User: Which surface of the target, a CobW/HypB/UreG nucleotide-binding domain-containing protein from a marine sediment metagenome, does this nanobody cover?

Target: MEIKVLESVLRVNEELAKSNKNFFKKKDIFAINIMSSPGAGKTSLVVESLKRIKEEIKSAVIVGDYTGKIDAERIGKLEIPTLQLETASCHLDANMLSQALKNMDLENINLLFIENVGNLICPAEYKLGVNKNIVILSTPEGSDKPFKYPLMFSISDVLIINKIDLIQSVDFNIEKVKSTVLKLNPKIKIFTMSCKTSEGIDNWTNWIKSELKM

Starting nanobody: QVQLQQSGGGLVQAGGSLRLSCAASGRTSSIHWVGWFRQAPGKEREFVGGIYILSGFTTYADSVRGRFTISRDDAKATVYLQMNSLKPEDTAVYYCATEDHSLSSDDGFDSLIWGQGTQVTVSS

Backbone model:
């Protein structure tokens, strides 16, 4: 009984994800789902990206954090359309995204960042219907996450290795992580960066512009 | 508050089979993933395999792929590790573990909730 209920949840979510995908295609919106552990730098990535691209690309943000986290306030200081979704869940699902899309004025928006709930497990199981899935792995988290939680890295289009400014102070092997992830997902794009120092961020934002054919 | 109670294990001849159980209690609806780990004497704890509860997706370390199978019984809130074609190298204390995301911590996912451990001994 419980197994059938869980399968029904995933099937319903996939149908709504398809509807979201059609919405993005129809509206000419490039949607990016950003996933990571807490504290890996999701909000910093969104903020630093928008600082570099918002004058060229009309952008919006959906923040899927719990109400006690103030990620939406940081993004709102950029005067970018921002909607915060409140959830007690460890993930966003396609229904939550669908409802957020209905409550935003997305006319003339071409880039949508979705900041998912911070964990490396639950969000990997719920398709949202976006154009690209991004996983952030920070250097203090260690090198073993792709081995422990391979689904997240298997479904992601981009791996961002963040906080490389800390590499000399932590036990993190960039080449081992790249090798492990490429075995799981040979087509994944990999960027290394520090949102704190700005190192590597231009490579990521140039890739976004390339995906939007700019 | 999730608690993991392990059972199974013991002594078996090489080539034999054992099944380990990891029964969850407490807020079992907060369990989204269960991992199996093992620790041989004098070695660090290593990942054996894991299962995503919602999808049933499983992963395995190369050293056990094809010999070990992870399954679940959601009605009993229990995850199993079926170990076939056991080798003396599989001798270790086996642990199940999960992450309890309901605790929402600024520290992130650095800590796992562990079962108590189950000794598996494979004699040659």
């Amino acid at each position: 009984m419980e197994i059938k209920v869980l399968e029904s949840v995933l099937r319903v979510n996939e149908e709504l994800a398809k509807s979201n995908k059609n919405f993005f295609k129809k509206k000419d919106i490039f949607a990016i789902n950003i996933m990571s552990s807490p504290g890996a730098g999701k909000t910093s990535l969104v903020v630093e990206s928008l600082k570099r691209i918002k004058e060229e690309i009309k952008s919006a943000v959906i923040v899927g954090d719990y109400t006690g986290k103030i990620d939406a306030e940081r993004i709102g200081k950029l005067e970018i359309p921002t909607l915060q979704l409140e959830t007690a869940s460890c993930h966003l699902d396609a229904n939550m995204l669908s409802q957020a899309l209905k409550n935003m004025d997305l006319e003339n928006i071409n880039l949508l960042f979705i900041e998912n709930v911070g964990n490396l497990i639950c969000p990997a199981e719920y398709k949202l219907g976006v154009n690209k899935n991004i996983v952030i792995l920070s250097t203090p988290e260690g090198s073993d996450k792709p081995f422990k939680y391979p689904l997240m890295f298997s479904i992601s289009d981009v791996l961002i290795i963040n906080k490389i400014d800390l590499i000399q102070s932590v036990d993190f092997n960039i080449e081992k992580v790249k090798s492990t992830v490429l075995k799981l997902n040979p087509k994944i794009k990999i960027f290394t960066m520090s949102c704190k120092t700005s190192e590597g961020i231009d490579n990521w934002t140039n890739w976004i512009k390339s995906e939007l054919k700019m | 508050q999730v608690q993991l109670q392990q059972s199974g294990g013991g002594l078996v001849q090489a080539g034999g089979s054992l099944r380990l159980s990891c029964a969850a209690s407490g807020r079992t609806s907060s369990i989204h993933w269960v991992g199996w780990f093992r620790q041989a004497p004098g070695k660090e704890r290593e990942f054996v395999g894991g299962i995503y509860i919602l999808s049933g997706f499983t992963t395995y370390a190369d050293s056990v792929r094809g010999r070990f199978t992870i399954s679940r019984d959601d009605a009993k809130a229990t995850v199993y590790l079926q170990m076939n074609s056991l080798k003396p190298e599989d001798t270790a204390v086996y642990y199940c573990a999960t992450e309890d995301h309901s605790l929402s911590s600024d520290d992130g996912f650095d800590s796992l909730i562990w079962g108590q451990g189950t000794q598996v001994t494979v004699s040659s």

Advisor: It covers helical patches around target I121 to E125 and F147 to L151, plus L6, L10 and neighboring loops. Numbering runs sequentially along each chain, without an antibody scheme. All structures and binding effects here are computed, not measured.

User: Binder T59 rests on target P150, while binder G108 has no stable contact. What do T59I and G108F do?

Advisor: They are predicted to impair binding severely. No reliable pose emerges to show which change is responsible.

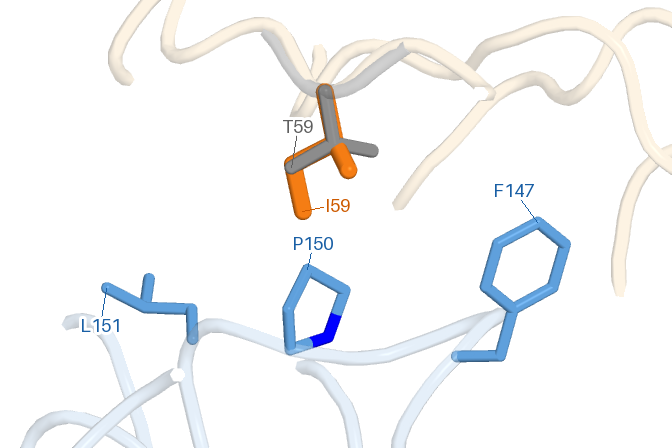
T59I with target F147, P150 and L151; the old side chain is gray, the new orange and the target blue. Here and below, any dashes link polar atoms that lie close in one sampled model; the text goes by what most predictions agree on, which may be fewer bonds.

User: In CDR2, Y52 lies against target I121, E125 and L151 and hydrogen-bonds to the L151 backbone. What about Y52F?

Advisor: Predicted binding is much weaker, with no dependable pose. Phenylalanine lacks only the hydroxyl, suggesting that the hydrogen bond anchors this loop.

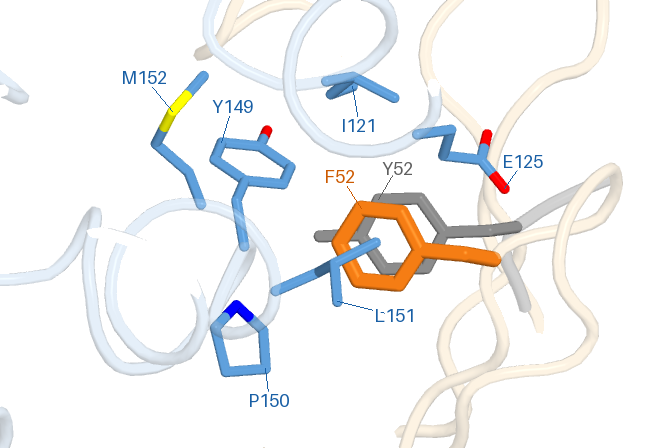
Y52F beside target I121, E125 and L151.

User: In CDR3, F109 contacts target S37, P38, G118 and N119, and L112 grazes target K148 and Y149. And F109Y with L112I?

Advisor: The pair is predicted to impair binding, so the starting design remains the incumbent. The pose is too uncertain to explain why.

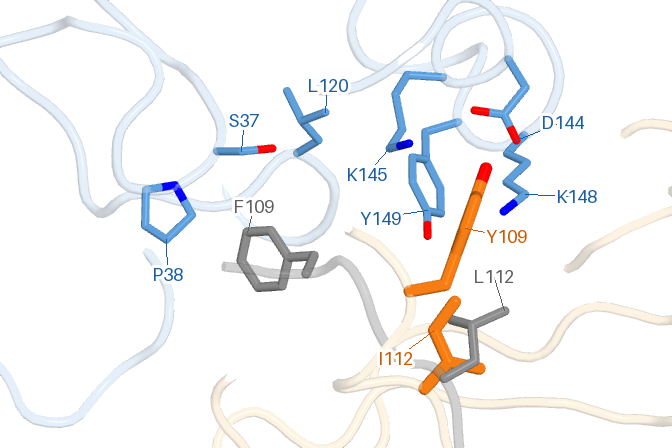
F109Y and L112I with target S37, P38, K148 and Y149.

User: What if that same F109 changes alone, as F109R?

Advisor: Predicted binding is much stronger, and this variant becomes the incumbent. R109 has no lasting contact, but binder D110 gains a salt bridge to target K148. Arginine may let CDR3 rearrange so that its neighbor engages.

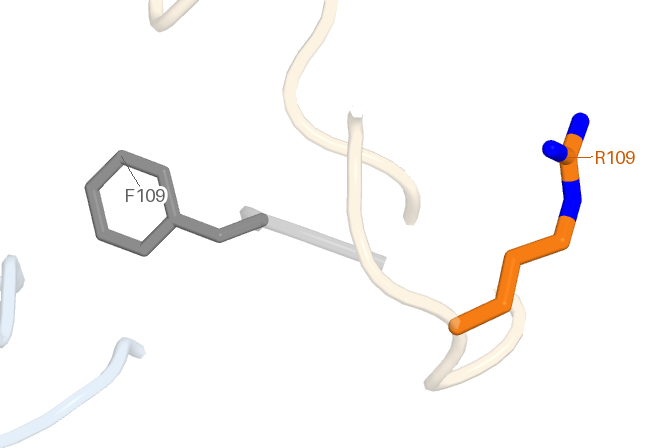
F109R, with no target residue near enough to draw.

User: Binder I31 has no consistent contact, I53 brushes target L6, and E99 meets target I121. How do I31V, I53V and E99M fare?

Advisor: Predicted binding is essentially unchanged, so the incumbent stays. Neither valine holds a contact, while M99 touches target I121 and Y149. These positions seem to allow some variation.

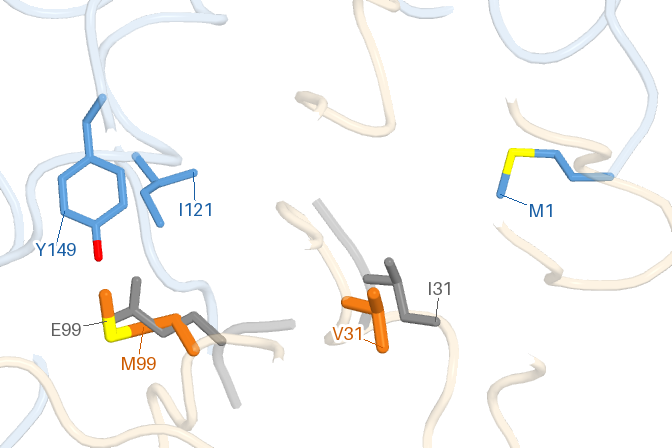
E99M and I31V with target M1, I121 and Y149.

User: Binder Y52 bonds to the target L151 backbone; binder H101 touches target C90 and hydrogen-bonds to N119. What follows from Y52M and H101Q?

Advisor: Together they are predicted to impair binding greatly. Both new residues keep the packing but lose the hydrogen bonds, so filling the space is probably insufficient.

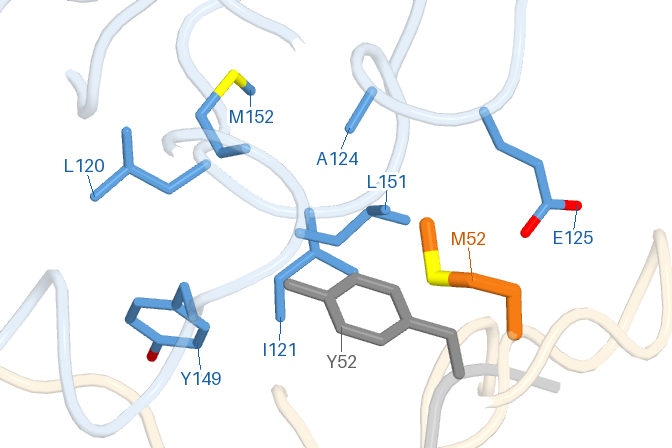
Y52M among target I121, E125 and L151.

User: In CDR1, H32 sits against target C90 and C122. Suppose H32Q joins Y52F and I53L, at the positions touching target L151 and L6?

Advisor: Predicted binding is far weaker, and the pose is unresolved. Y52F is damaging alone and could account for this.

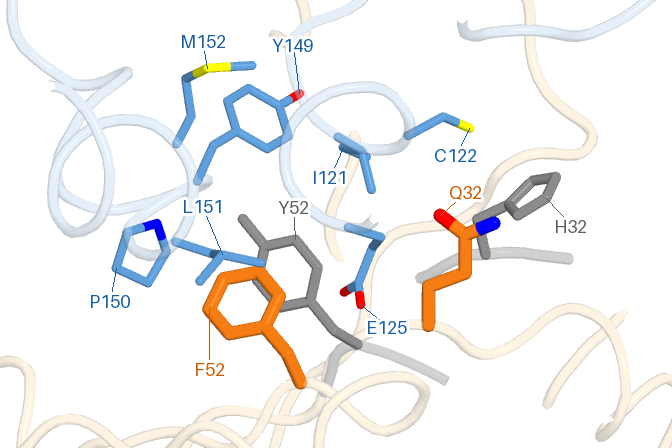
Y52F and H32Q with target I121, C122 and L151.

User: Binder S55 hydrogen-bonds to target E125 through both backbone and side chain, and binder Y52 touches it too. What of Y52N with S55T?

Advisor: This variant is predicted to impair binding sharply, with no trustworthy pose. Asparagine is polar but probably too short to replace tyrosine; the effect of S55T cannot be separated.

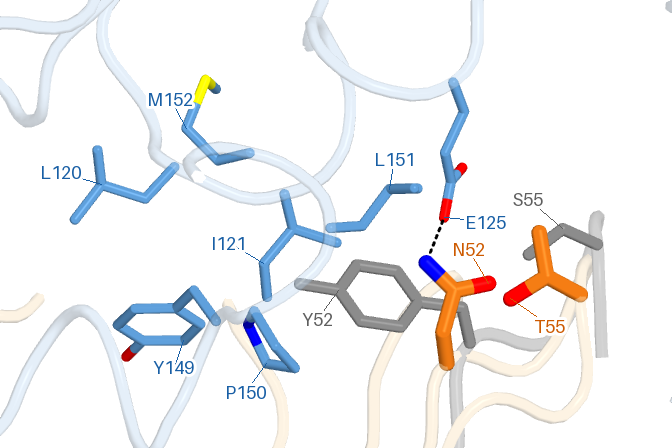
Y52N and S55T near target I121, E125 and L151.

User: In CDR2, L54 nestles against target L6, L10, E125 and Y126, F57 against target L151, and T59 against target P150. How about L54Y, F57Y and T59L?

Advisor: Much weaker predicted binding results. Three larger side chains may crowd the interface, though no reliable pose confirms it.

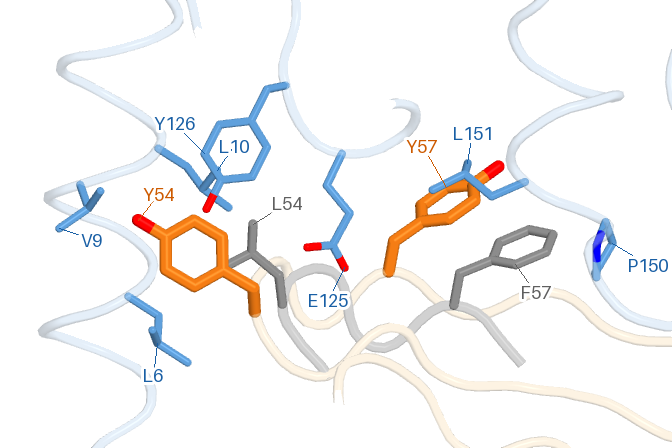
L54Y and F57Y with target L6, L10, Y126 and L151.

User: W33 in CDR1 leans on target I121 and Y149. What does W33Y do?

Advisor: It is predicted to impair binding heavily. Y33 keeps both partners and adds a hydrogen bond to the target K148 backbone, so the contacts do not explain the loss. Tryptophan's broader ring may cover this hydrophobic patch better.

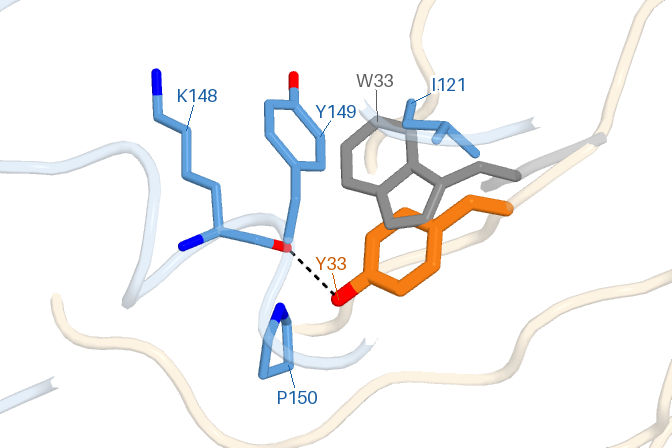
W33Y beside target I121, K148 and Y149.

User: Binder Y52, I53 and L54 span the target from L151 to L6 and L10. What happens with Y52F, I53V and L54R?

Advisor: Predicted binding is far weaker, without a settled pose. The missing hydroxyl could suffice, and a charge beside the target's leucines may add to the cost.

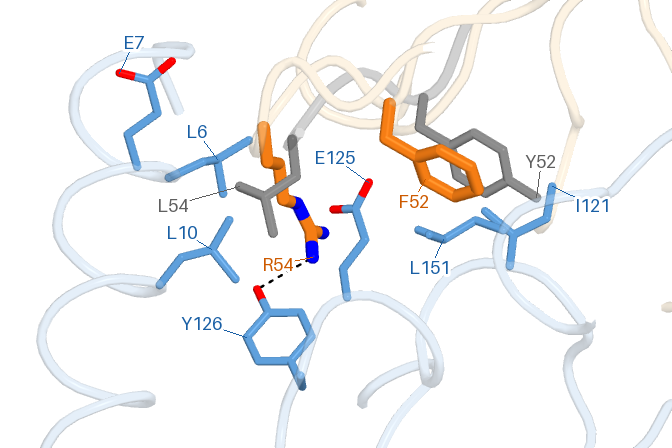
Y52F and L54R with target L6, L10, E125 and L151.

User: In CDR3, E99 touches target I121, H101 bonds to target N119, and D110 pairs with target K148. And E99I, H101Q and D110W?

Advisor: Predicted binding is weaker, leaving F109R as the incumbent's only change. I99 and Q101 retain their packing, and W110 reaches target P38, I121 and Y149. That apparently fails to repay the lost salt bridge and hydrogen bond.

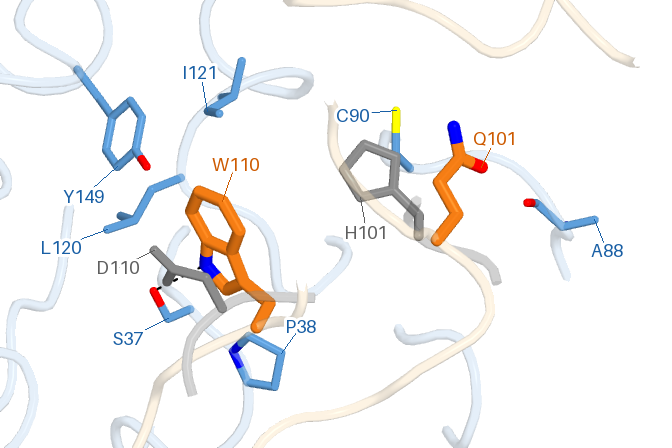
D110W and H101Q with target P38, C90, I121 and Y149.

User: Binder H101 contacts target C90 and N119, while binder S111 and L112 now hold no steady contact. What about H101P, S111V and L112F?

Advisor: They are predicted to improve binding greatly, and all three enter the incumbent. P101 only skims target N119, F112 skims target K148 and Y149, and V111 has no regular partner. Elsewhere, binder G108 gains a backbone hydrogen bond to target K145, R109 meets target E141, and D110 hydrogen-bonds to target Y149. Proline and valine restrict backbone freedom, so the loop may adopt a better shape, but no single change can be credited.

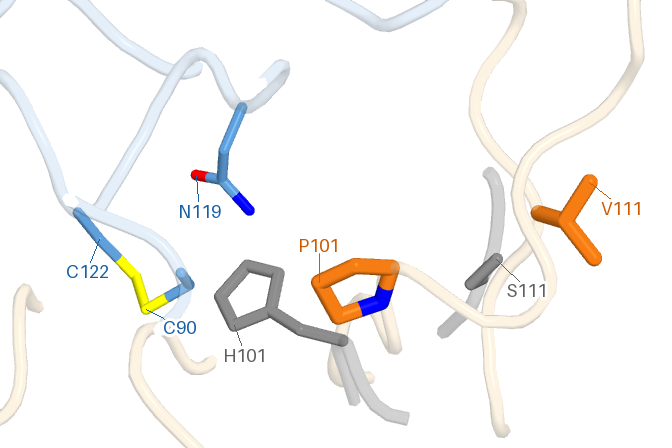
H101P and S111V with target C90, N119 and C122.

User: Binder D110 now bridges to target K145 and K148 and bonds to Y149, close to the target's acidic D144. Binder H32 and S55 still engage target C122 and E125. How do H32Q, S55H and D110K fare?

Advisor: Predicted binding is much weaker, and placement is uncertain. The target's lysines plausibly repel K110, though the other changes may also disrupt contacts.

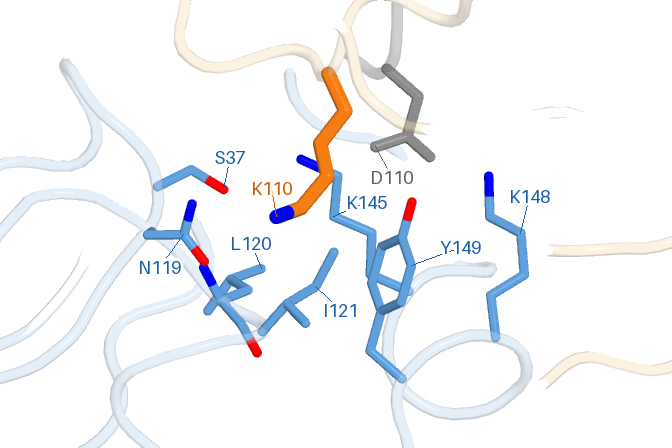
D110K near target K145, K148 and Y149.

User: Binder L54 contacts target L6, L10, E125 and Y126; binder E99 meets target I121; binder F112 brushes target K148 and Y149. What comes of L54I, E99Y and F112L?

Advisor: The set is predicted to impair binding and is not kept. I54 loses target E125 and Y126, Y99 adds target N119, and L112 grazes only target Y149. Binder G108 and R109 also lose their contacts, so both CDR2 and CDR3 may fit less well.

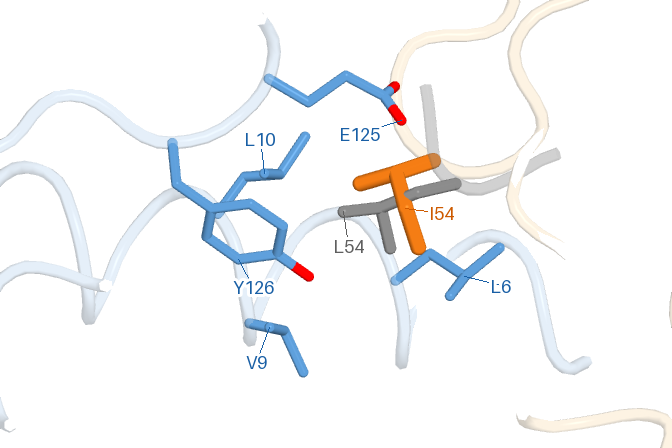
L54I with target L6, L10, E125 and Y126.

User: S102 and L103 in CDR3 have no persistent target contact. What do S102E and L103E do?

Advisor: Predicted binding is stronger, making this variant the incumbent. Neither glutamate holds a contact, but binder E99 gains a hydrogen bond to target N119, perhaps through a shift in the loop.

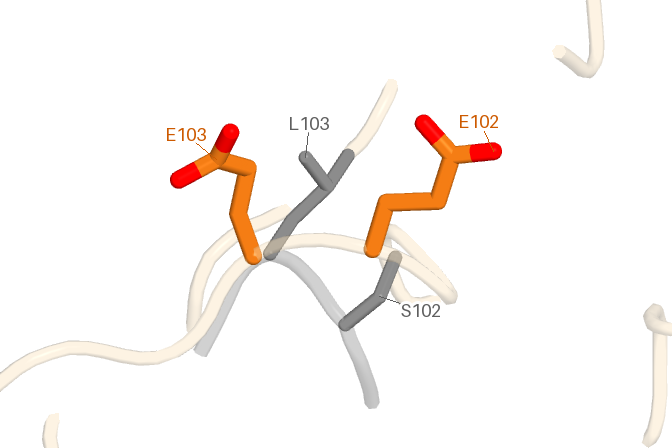
S102E and L103E, with no target residue near enough to draw.

User: Which design is best overall, and what does this target want?

Advisor: The best carries H101P, S102E, L103E, F109R, S111V and L112F, all in CDR3. Its predicted binding is much stronger than the starting design's, with a confidently modelled interface.

Sequence: QVQLQQSGGGLVQAGGSLRLSCAASGRTSSIHWVGWFRQAPGKEREFVGGIYILSGFTTYADSVRGRFTISRDDAKATVYLQMNSLKPEDTAVYYCATEDPEESSDDGRDVFIWGQGTQVTVSS

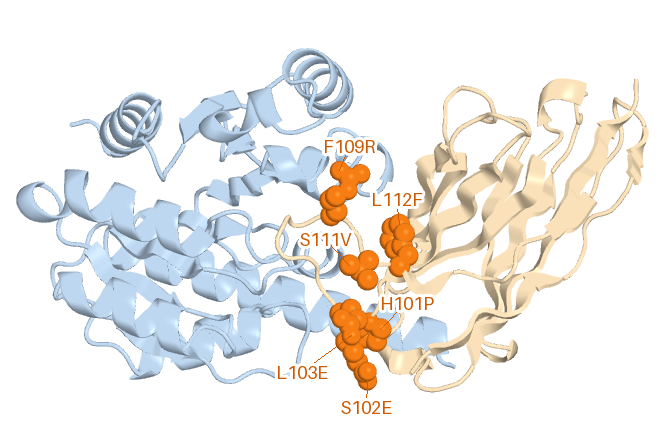
The whole complex, with the target pale blue, the binder pale orange and side chains that differ from the start as orange spheres.

The predictions favor keeping tryptophan at binder position 33, over target I121 and Y149, and tyrosine at binder position 52, whose hydroxyl reaches the target L151 backbone. Even conservative aromatic swaps there are costly.

Less directly, combined changes favor binder L54 against the target's leucines, the small, polar binder S55 at target E125, and acidic binder D110 facing target K148 and Y149. Framework F37 and F47 also cover target K148 but are untested.

The predicted gains come from CDR3 changes that seem to help neighboring residues form polar contacts. The predictions favor exploring that loop while avoiding lost hydrogen bonds, extra bulk in CDR2 and a positive charge at binder position 110.